Scientist: What is the target?

Colleague: A domain-sized sequence from a transcriptional repressor of Hyphomicrobiales bacteria. The site is a patch of helical surface bordered by a loop and strands. Every structure and outcome here is a computer prediction, not a measurement.

Scientist: The target sequence is: MPTTAPLSRNNQLVLDRLTQSAGPLSAYELLDALREDGLRAPPQIYRALKWLGEHGLVHKLESANAYVACAHASCCGGERCATSQTVFFLCDGCGGVEELNGSALAKDLAGLSEQIGFAAQGANLEVHGQCAACQAS

The starting binder, an 80-residue minibinder, is: GFEEAMREALDELKRHRLDEDESFILHWMDEELRLGRASRRELREALEMFVEYLERKYRRSRRYWDRKLYYSARELLRRV

Structure prediction before any mutation:
Amino acid sequence: MPTTAPLSRNNQLVLDRLTQSAGPLSAYELLDALREDGLRAPPQIYRALKWLGEHGLVHKLESANAYVACAHASCCGGERCATSQTVFFLCDGCGGVEELNGSALAKDLAGLSEQIGFAAQGANLEVHGQCAACQAS
Amino acid sequence: GFEEAMREALDELKRHRLDEDESFILHWMDEELRLGRASRRELREALEMFVEYLERKYRRSRRYWDRKLYYSARELLRRV
């Protein structure tokens, strides 16, 4: 389902900054970058990130303690991001992030969880490495 | 009063295991309290946001350390 809710000013500012960024940004970096736009306190940033995350527009990369705009939210209306597992590939050389569908991997993880009777509450699927460009350097 | 209670809460929370976001938030509140730049309402709002952040983190992770921090922060919020 595509999002039809209007973005608040703070939500739009945070989303725009993440969309324009070449790599992930921490909450600290967002606050610093948006200071001249009037965002001077952590609640303004974290509430925006919470709302954007709940609506599938932003993802937190736990291994980087940073956030990225969801690459597929606008073109799929967030439907694929809401119903499927996403895998992030983070380049240690340039900071680039690729977002891929991880549904098949999620099925394997569910199978492993069943083997041990584990009630999985979720997974963060983040892969560190080097992109093709950085490998060629 | 409020300042003393908030300072005690922040000092207690800083003894926990903190990730980078948690450290940033607590440091900001501590600096604003020390410098007198943030109002009582603003500091309470920041602590409330911190508790909300910790709750979301704990509900996703279900990790012991996240529970300890969340529970502690929730209790301390009630006292300020």

How do they meet?

Colleague: Through the binder's second and third helices. Its Asp21, Phe24, Ile25, Met49 and Tyr53 gather around target Tyr46, while Trp28 and Ala46 rest against the stretch from target Ala41 to Pro43.

Scientist: How does E20F, in the binder's second helix, affect the bound state?

Colleague: The bound state is predicted to be destabilised. Glu20 only grazes target Asn65, yet with phenylalanine the variant has no reliable placement. A rigid, nonpolar ring may be a poor neighbour for that polar amide.

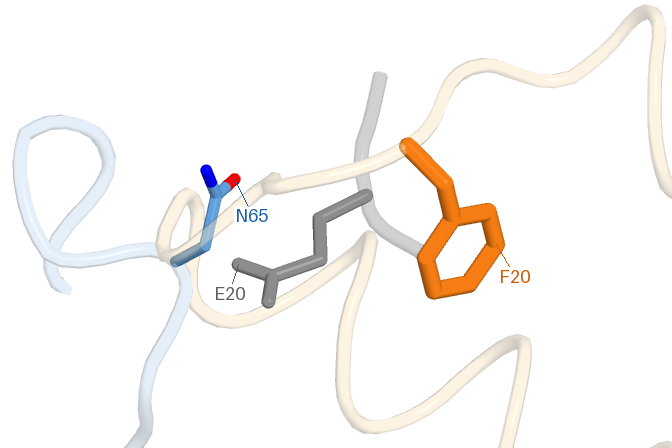
E20F overlaid on the parent's pose near Asn65, with the old side chain gray, the new one orange and target residues blue. In every panel, a dashed line is a polar contact in that particular model; a bond that most other predictions lack is treated as absent in the text.

Scientist: After D19Y, in the loop before that helix, how well does it bind?

Colleague: Less well than before, by prediction. Asp19 also just brushes target Asn65, and the tyrosine variant's position is uncertain. So faint a contact explains little. Aspartate often caps the start of a helix, so the cost might lie within the binder.

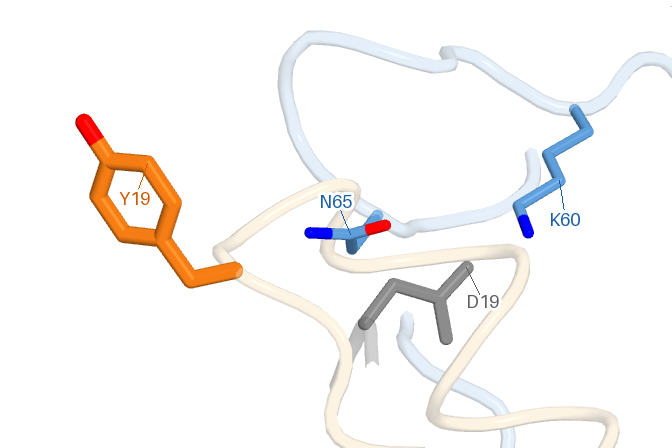
D19Y overlaid on the parent's pose, with target Lys60 and Asn65.

Scientist: Is the E45Q variant, changed in the third helix, a better binder than the parent sequence?

Colleague: No, it's predicted to be poorer. Glu45 lies against target Arg47 and forms a salt bridge with it. Glutamine has nearly the same shape but no charge, and no convincing complex emerges, which suggests that the negative charge matters.

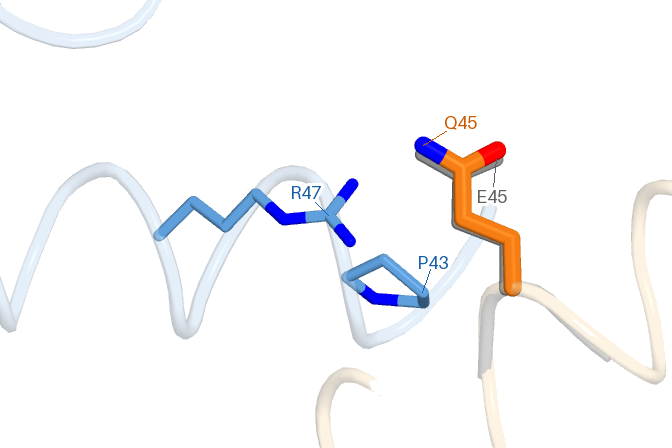
E45Q overlaid on the parent's pose, with target Pro43 and Arg47.

Scientist: What is the expected outcome of M49E, one turn further along?

Colleague: Diminished binding is expected. Met49 nestles against target Pro42, Pro43 and Tyr46, whereas the glutamate variant cannot be placed with confidence. Pressing a charge against those rings would probably strip it of water with little in return.

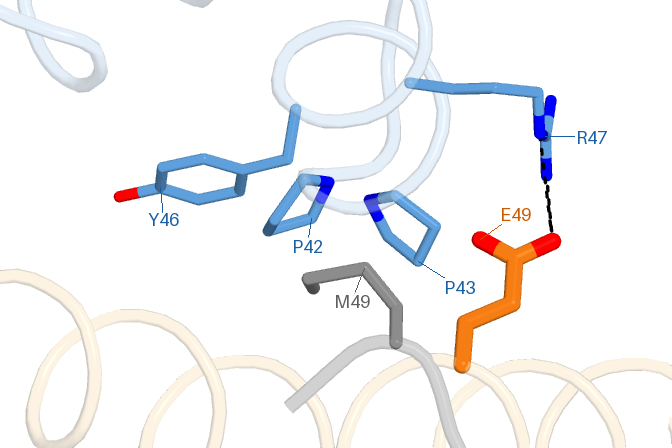
M49E with target Pro42, Pro43, Tyr46 and Arg47.

Scientist: Does the binder hold the target better with E20L?

Colleague: No, the prediction is worse. The light touch of Glu20 on target Asn65 gives way to an uncertain pose, as with phenylalanine. Leucine suits helices, but its branched, nonpolar tip may fit this spot badly.

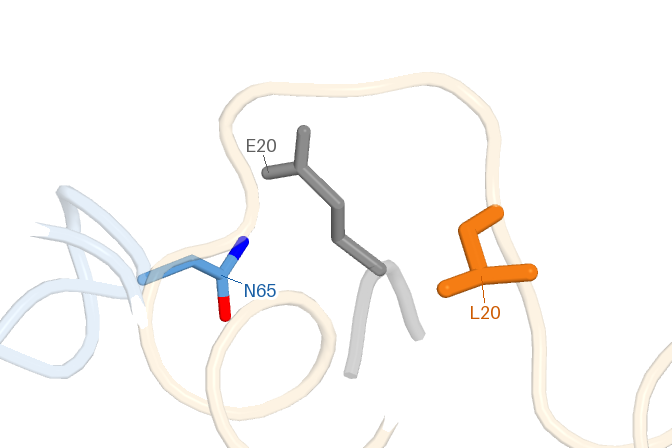
E20L overlaid on the parent's pose, with target Asn65.

Scientist: What does E3R, in the first helix, do to the bound state?

Colleague: It's predicted to stabilise it, so this variant becomes the parent sequence. Neither glutamate nor arginine makes lasting contact with the target here. Elsewhere, binder Glu20 gains a hydrogen bond to target Asn65. The effect seems indirect, and the contacts don't reveal how it arises.

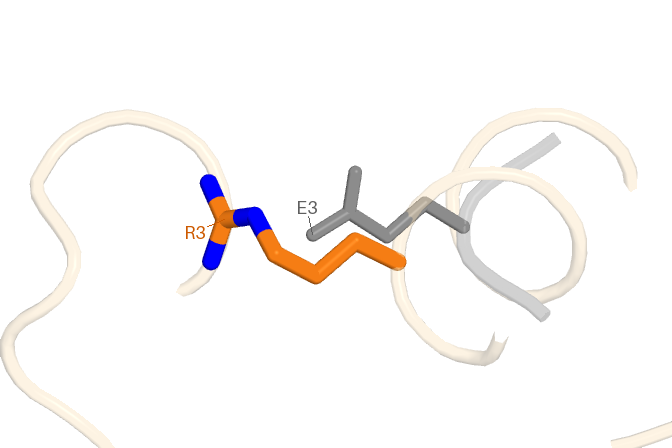
E3R, with no target residue near enough to draw.

Scientist: After R56K, in the third helix, how well does it bind?

Colleague: Probably less well, according to the prediction. Arg56 leans on target Lys50 despite their like charges, while lysine only skims target Lys50 and Glu54. Arginine's longer reach and flat end may provide packing that lysine cannot.

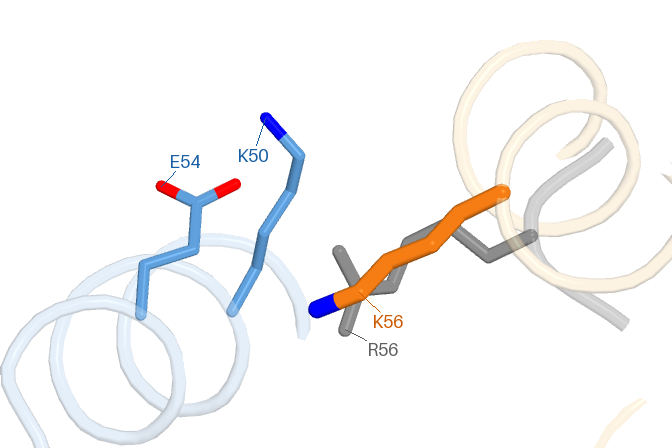
R56K with target Lys50 and Glu54.

Scientist: Is R56E a better binder than the parent sequence?

Colleague: No, it's also predicted to be poorer. Reversing the charge could in principle attract target Lys50, but Glu56 makes no steady contact, and binder Trp28 loses a hydrogen bond to the backbone of target Arg40. Both swaps suggest that arginine's packing outweighs any repulsion.

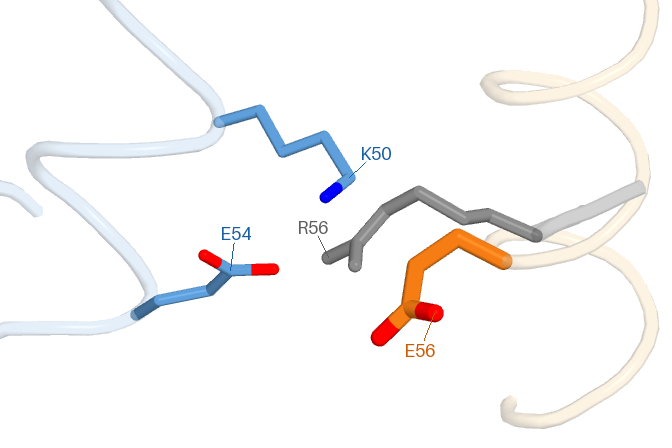
R56E with target Lys50 and Glu54.

Scientist: What should we expect from A46W, also in the third helix?

Colleague: Weaker predicted binding. The binder's Ala46 sits against target Pro43, and with tryptophan there is no dependable pose. Where a methyl group already reaches the target, a double ring probably has no room.

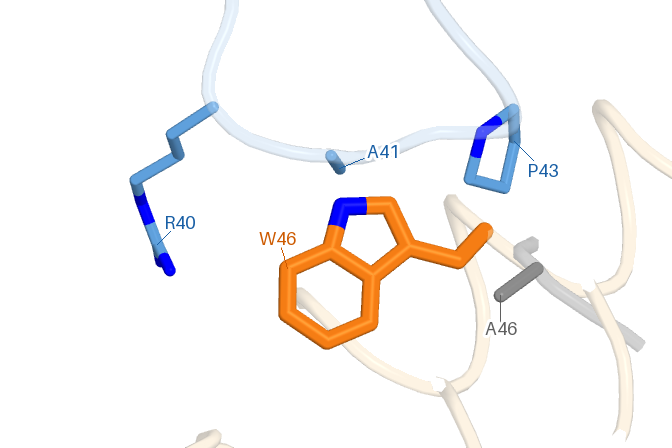
A46W with target Arg40, Ala41 and Pro43.

Scientist: Does it bind better with D11E, in the first helix?

Colleague: No, it's predicted to bind worse. Asp11 has no regular contact with the target, and glutamate keeps the charge, yet the variant's placement becomes doubtful. The contacts offer no explanation.

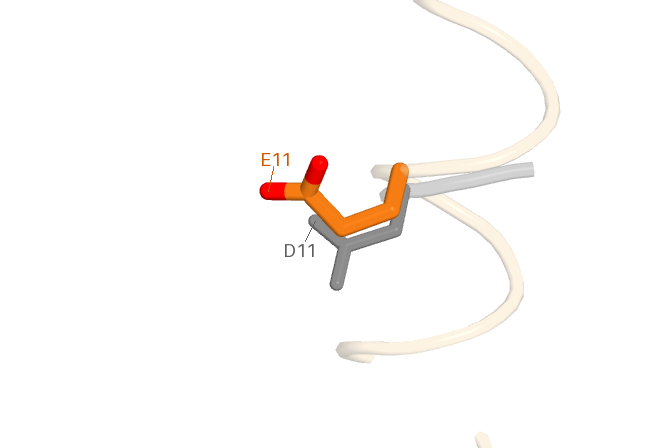
D11E, with no target residue within drawing range.

Scientist: How would you characterise the effect of I25F, in the second helix, on the bound state?

Colleague: It's strongly destabilised in the prediction. Ile25 presses on target Tyr46, and the phenylalanine variant finds no trustworthy arrangement. Both residues are hydrophobic, so shape is the likely problem: the larger ring may crowd the side chains gathered around that tyrosine.

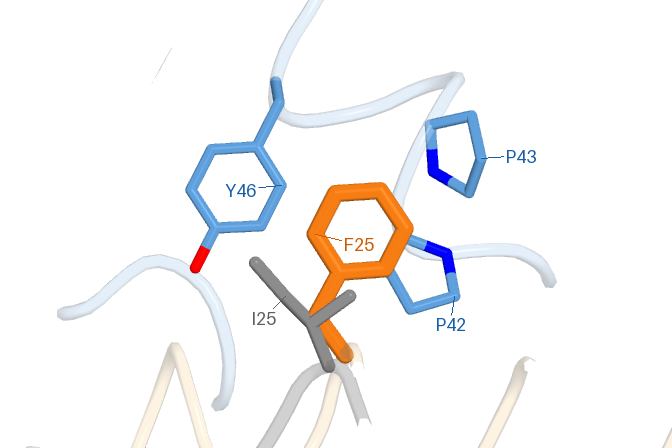
I25F with target Pro42, Pro43 and Tyr46.

Scientist: After E45D, how well does it bind?

Colleague: Far better than before, the prediction says, and this swap is carried forward. In the current parent sequence, Glu45 merely brushes target Pro43 and Arg47, without the salt bridge it had at the start. Aspartate makes that bridge to Arg47. Its shorter, less flexible side chain may hold the charge in a better position, which fits the setback with neutral glutamine.

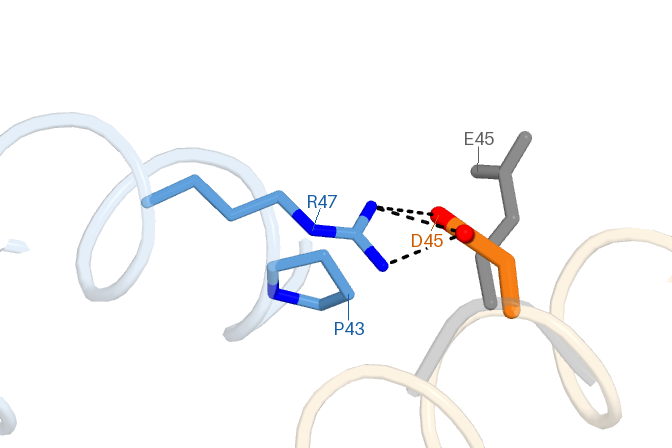
E45D with target Pro43 and Arg47.

Scientist: Is Y53F, in the third helix, a better binder than that new parent sequence?

Colleague: Yes, it's predicted to be the better binder, and it takes over as the parent sequence. Either ring rests on target Tyr46, so the hydroxyl appears dispensable. The differences lie elsewhere: binder Phe24 gains packing on target Ala27, and binder Trp28 on target Arg40. Binder Met49 leaves target Pro42, binder Glu52 loses a salt bridge to target Arg47, and binder Arg56 no longer has its charge close to target Lys50. Removing the hydroxyl may let the helices settle differently, though no single contact can take the credit.

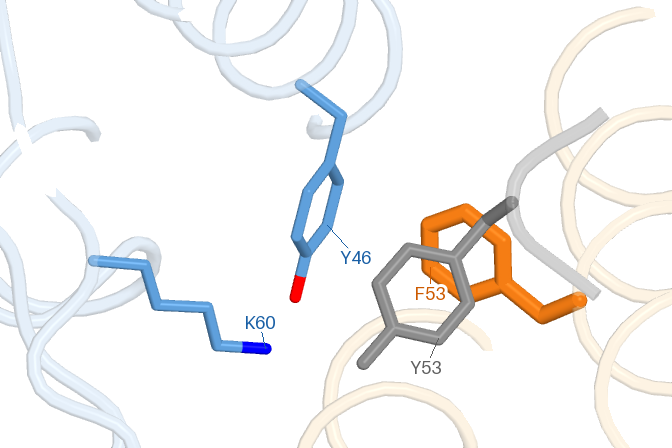
Y53F with target Tyr46 and Lys60.

Scientist: What is the expected outcome of E20M?

Colleague: Essentially unchanged predicted binding, so the parent sequence keeps glutamate. Glu20 now both packs against target Asn65 and hydrogen-bonds to it; methionine retains only the packing. That bond therefore looks optional. A flexible, unbranched chain may fit where phenylalanine and leucine do not, although those swaps belong to an earlier parent sequence.

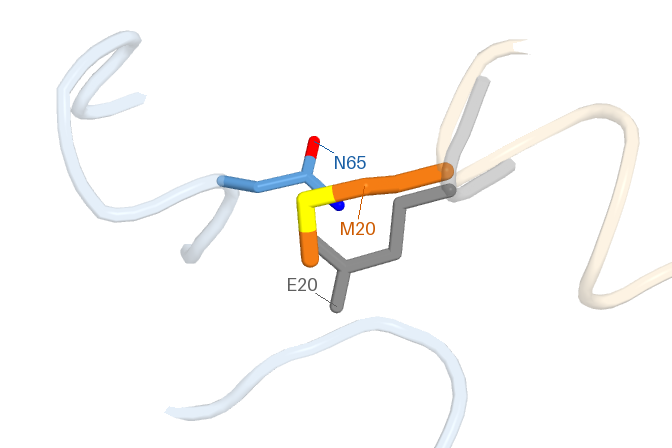
E20M with target Asn65.

Scientist: Does it bind the target better with D45W?

Colleague: No, far worse by prediction. Asp45 touches target Pro43 and pairs with target Arg47, while tryptophan leaves the complex without a credible pose. It removes the charge and adds bulk, and both probably hurt.

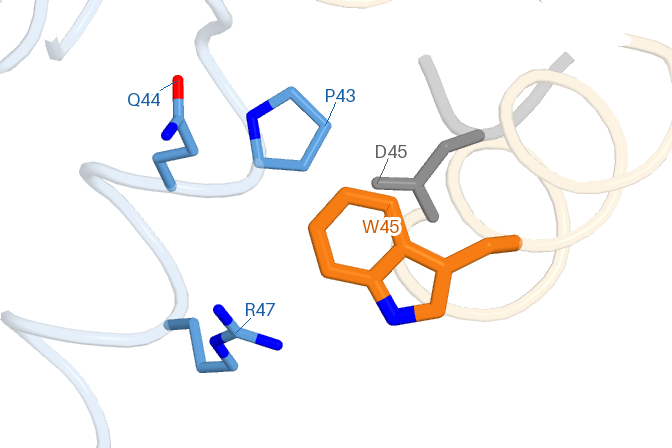
D45W with target Pro43, Gln44 and Arg47.

Scientist: What is the impact of M49L on the bound state?

Colleague: The bound state is predicted to be about as stable, so methionine stays. Met49 here contacts target Pro43, Tyr46 and Arg47; leucine covers Pro42, Pro43 and Tyr46. Taken with the glutamate result, this suggests the position needs a medium-sized hydrophobic side chain and allows some freedom in shape.

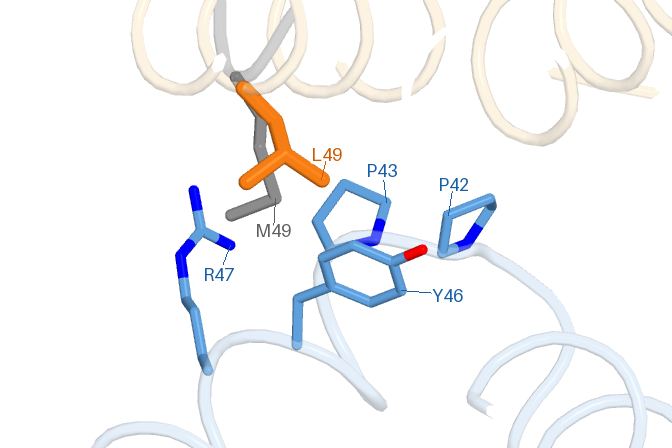
M49L with target Pro42, Pro43, Tyr46 and Arg47.

Scientist: After D21F, in the second helix, how well does it bind?

Colleague: Much less well, as predicted binding goes. Asp21 packs against target Tyr46, hydrogen-bonds to it and forms a salt bridge with target Lys60. Phenylalanine can supply neither polar interaction, and the variant has no secure placement. The small acid probably anchors this end of the interface.

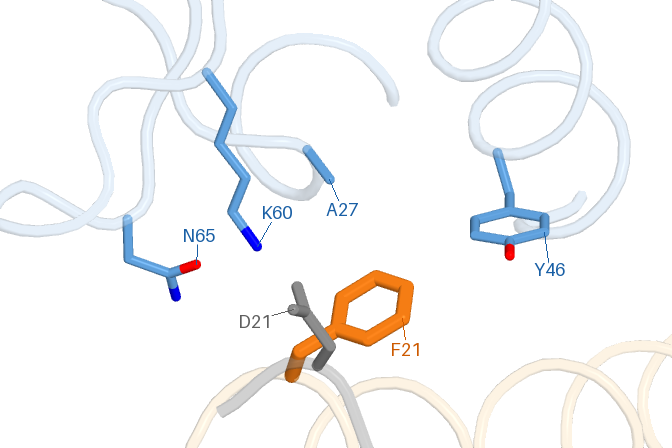
D21F with target Ala27, Tyr46, Lys60 and Asn65.

Scientist: Which design comes out best overall?

Colleague: The one carrying E3R/E45D/Y53F. It's predicted to bind far better than the starting design, with a confidently modelled interface.

Its sequence is: GFREAMREALDELKRHRLDEDESFILHWMDEELRLGRASRRELRDALEMFVEFLERKYRRSRRYWDRKLYYSARELLRRV

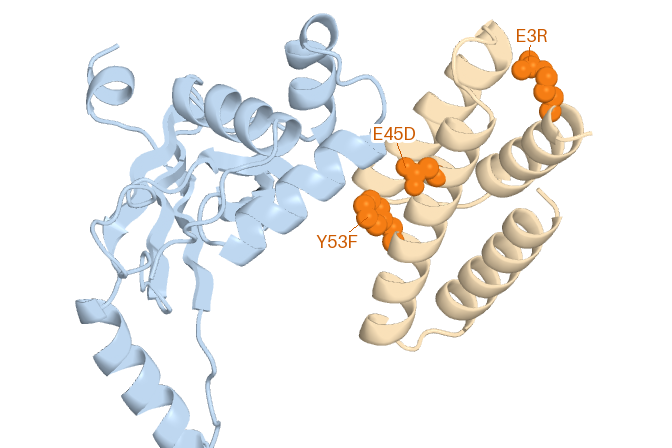
The whole final complex, with the target pale blue, the binder pale orange and the side chains that differ from the start as orange spheres.

Scientist: So what does this target want from a binder?

Colleague: The predictions favor a close-fitting hydrophobic patch over target Pro42, Pro43 and Tyr46. On the binder, that means isoleucine at 25, small alanine at 46, methionine or leucine at 49, and phenylalanine rather than tyrosine at 53. Binder Phe24 and Trp28 extend the patch, with Trp28 also bonding to the backbone of target Arg40, though no swap tests either.

Around it they favor well-placed acids: binder Asp21 for target Tyr46 and Lys60, and Asp45 for target Arg47. Binder Glu42, also untested, pairs with target Arg40. Glutamate or methionine serves at binder position 20. Arginine beats lysine and glutamate at 56, and seems to help indirectly at 3.

They disfavor large aromatic rings at binder positions 19, 20, 21, 25, 45 and 46, leucine at 20, glutamate at 11 or 49, and losing the negative charge at 21 or 45.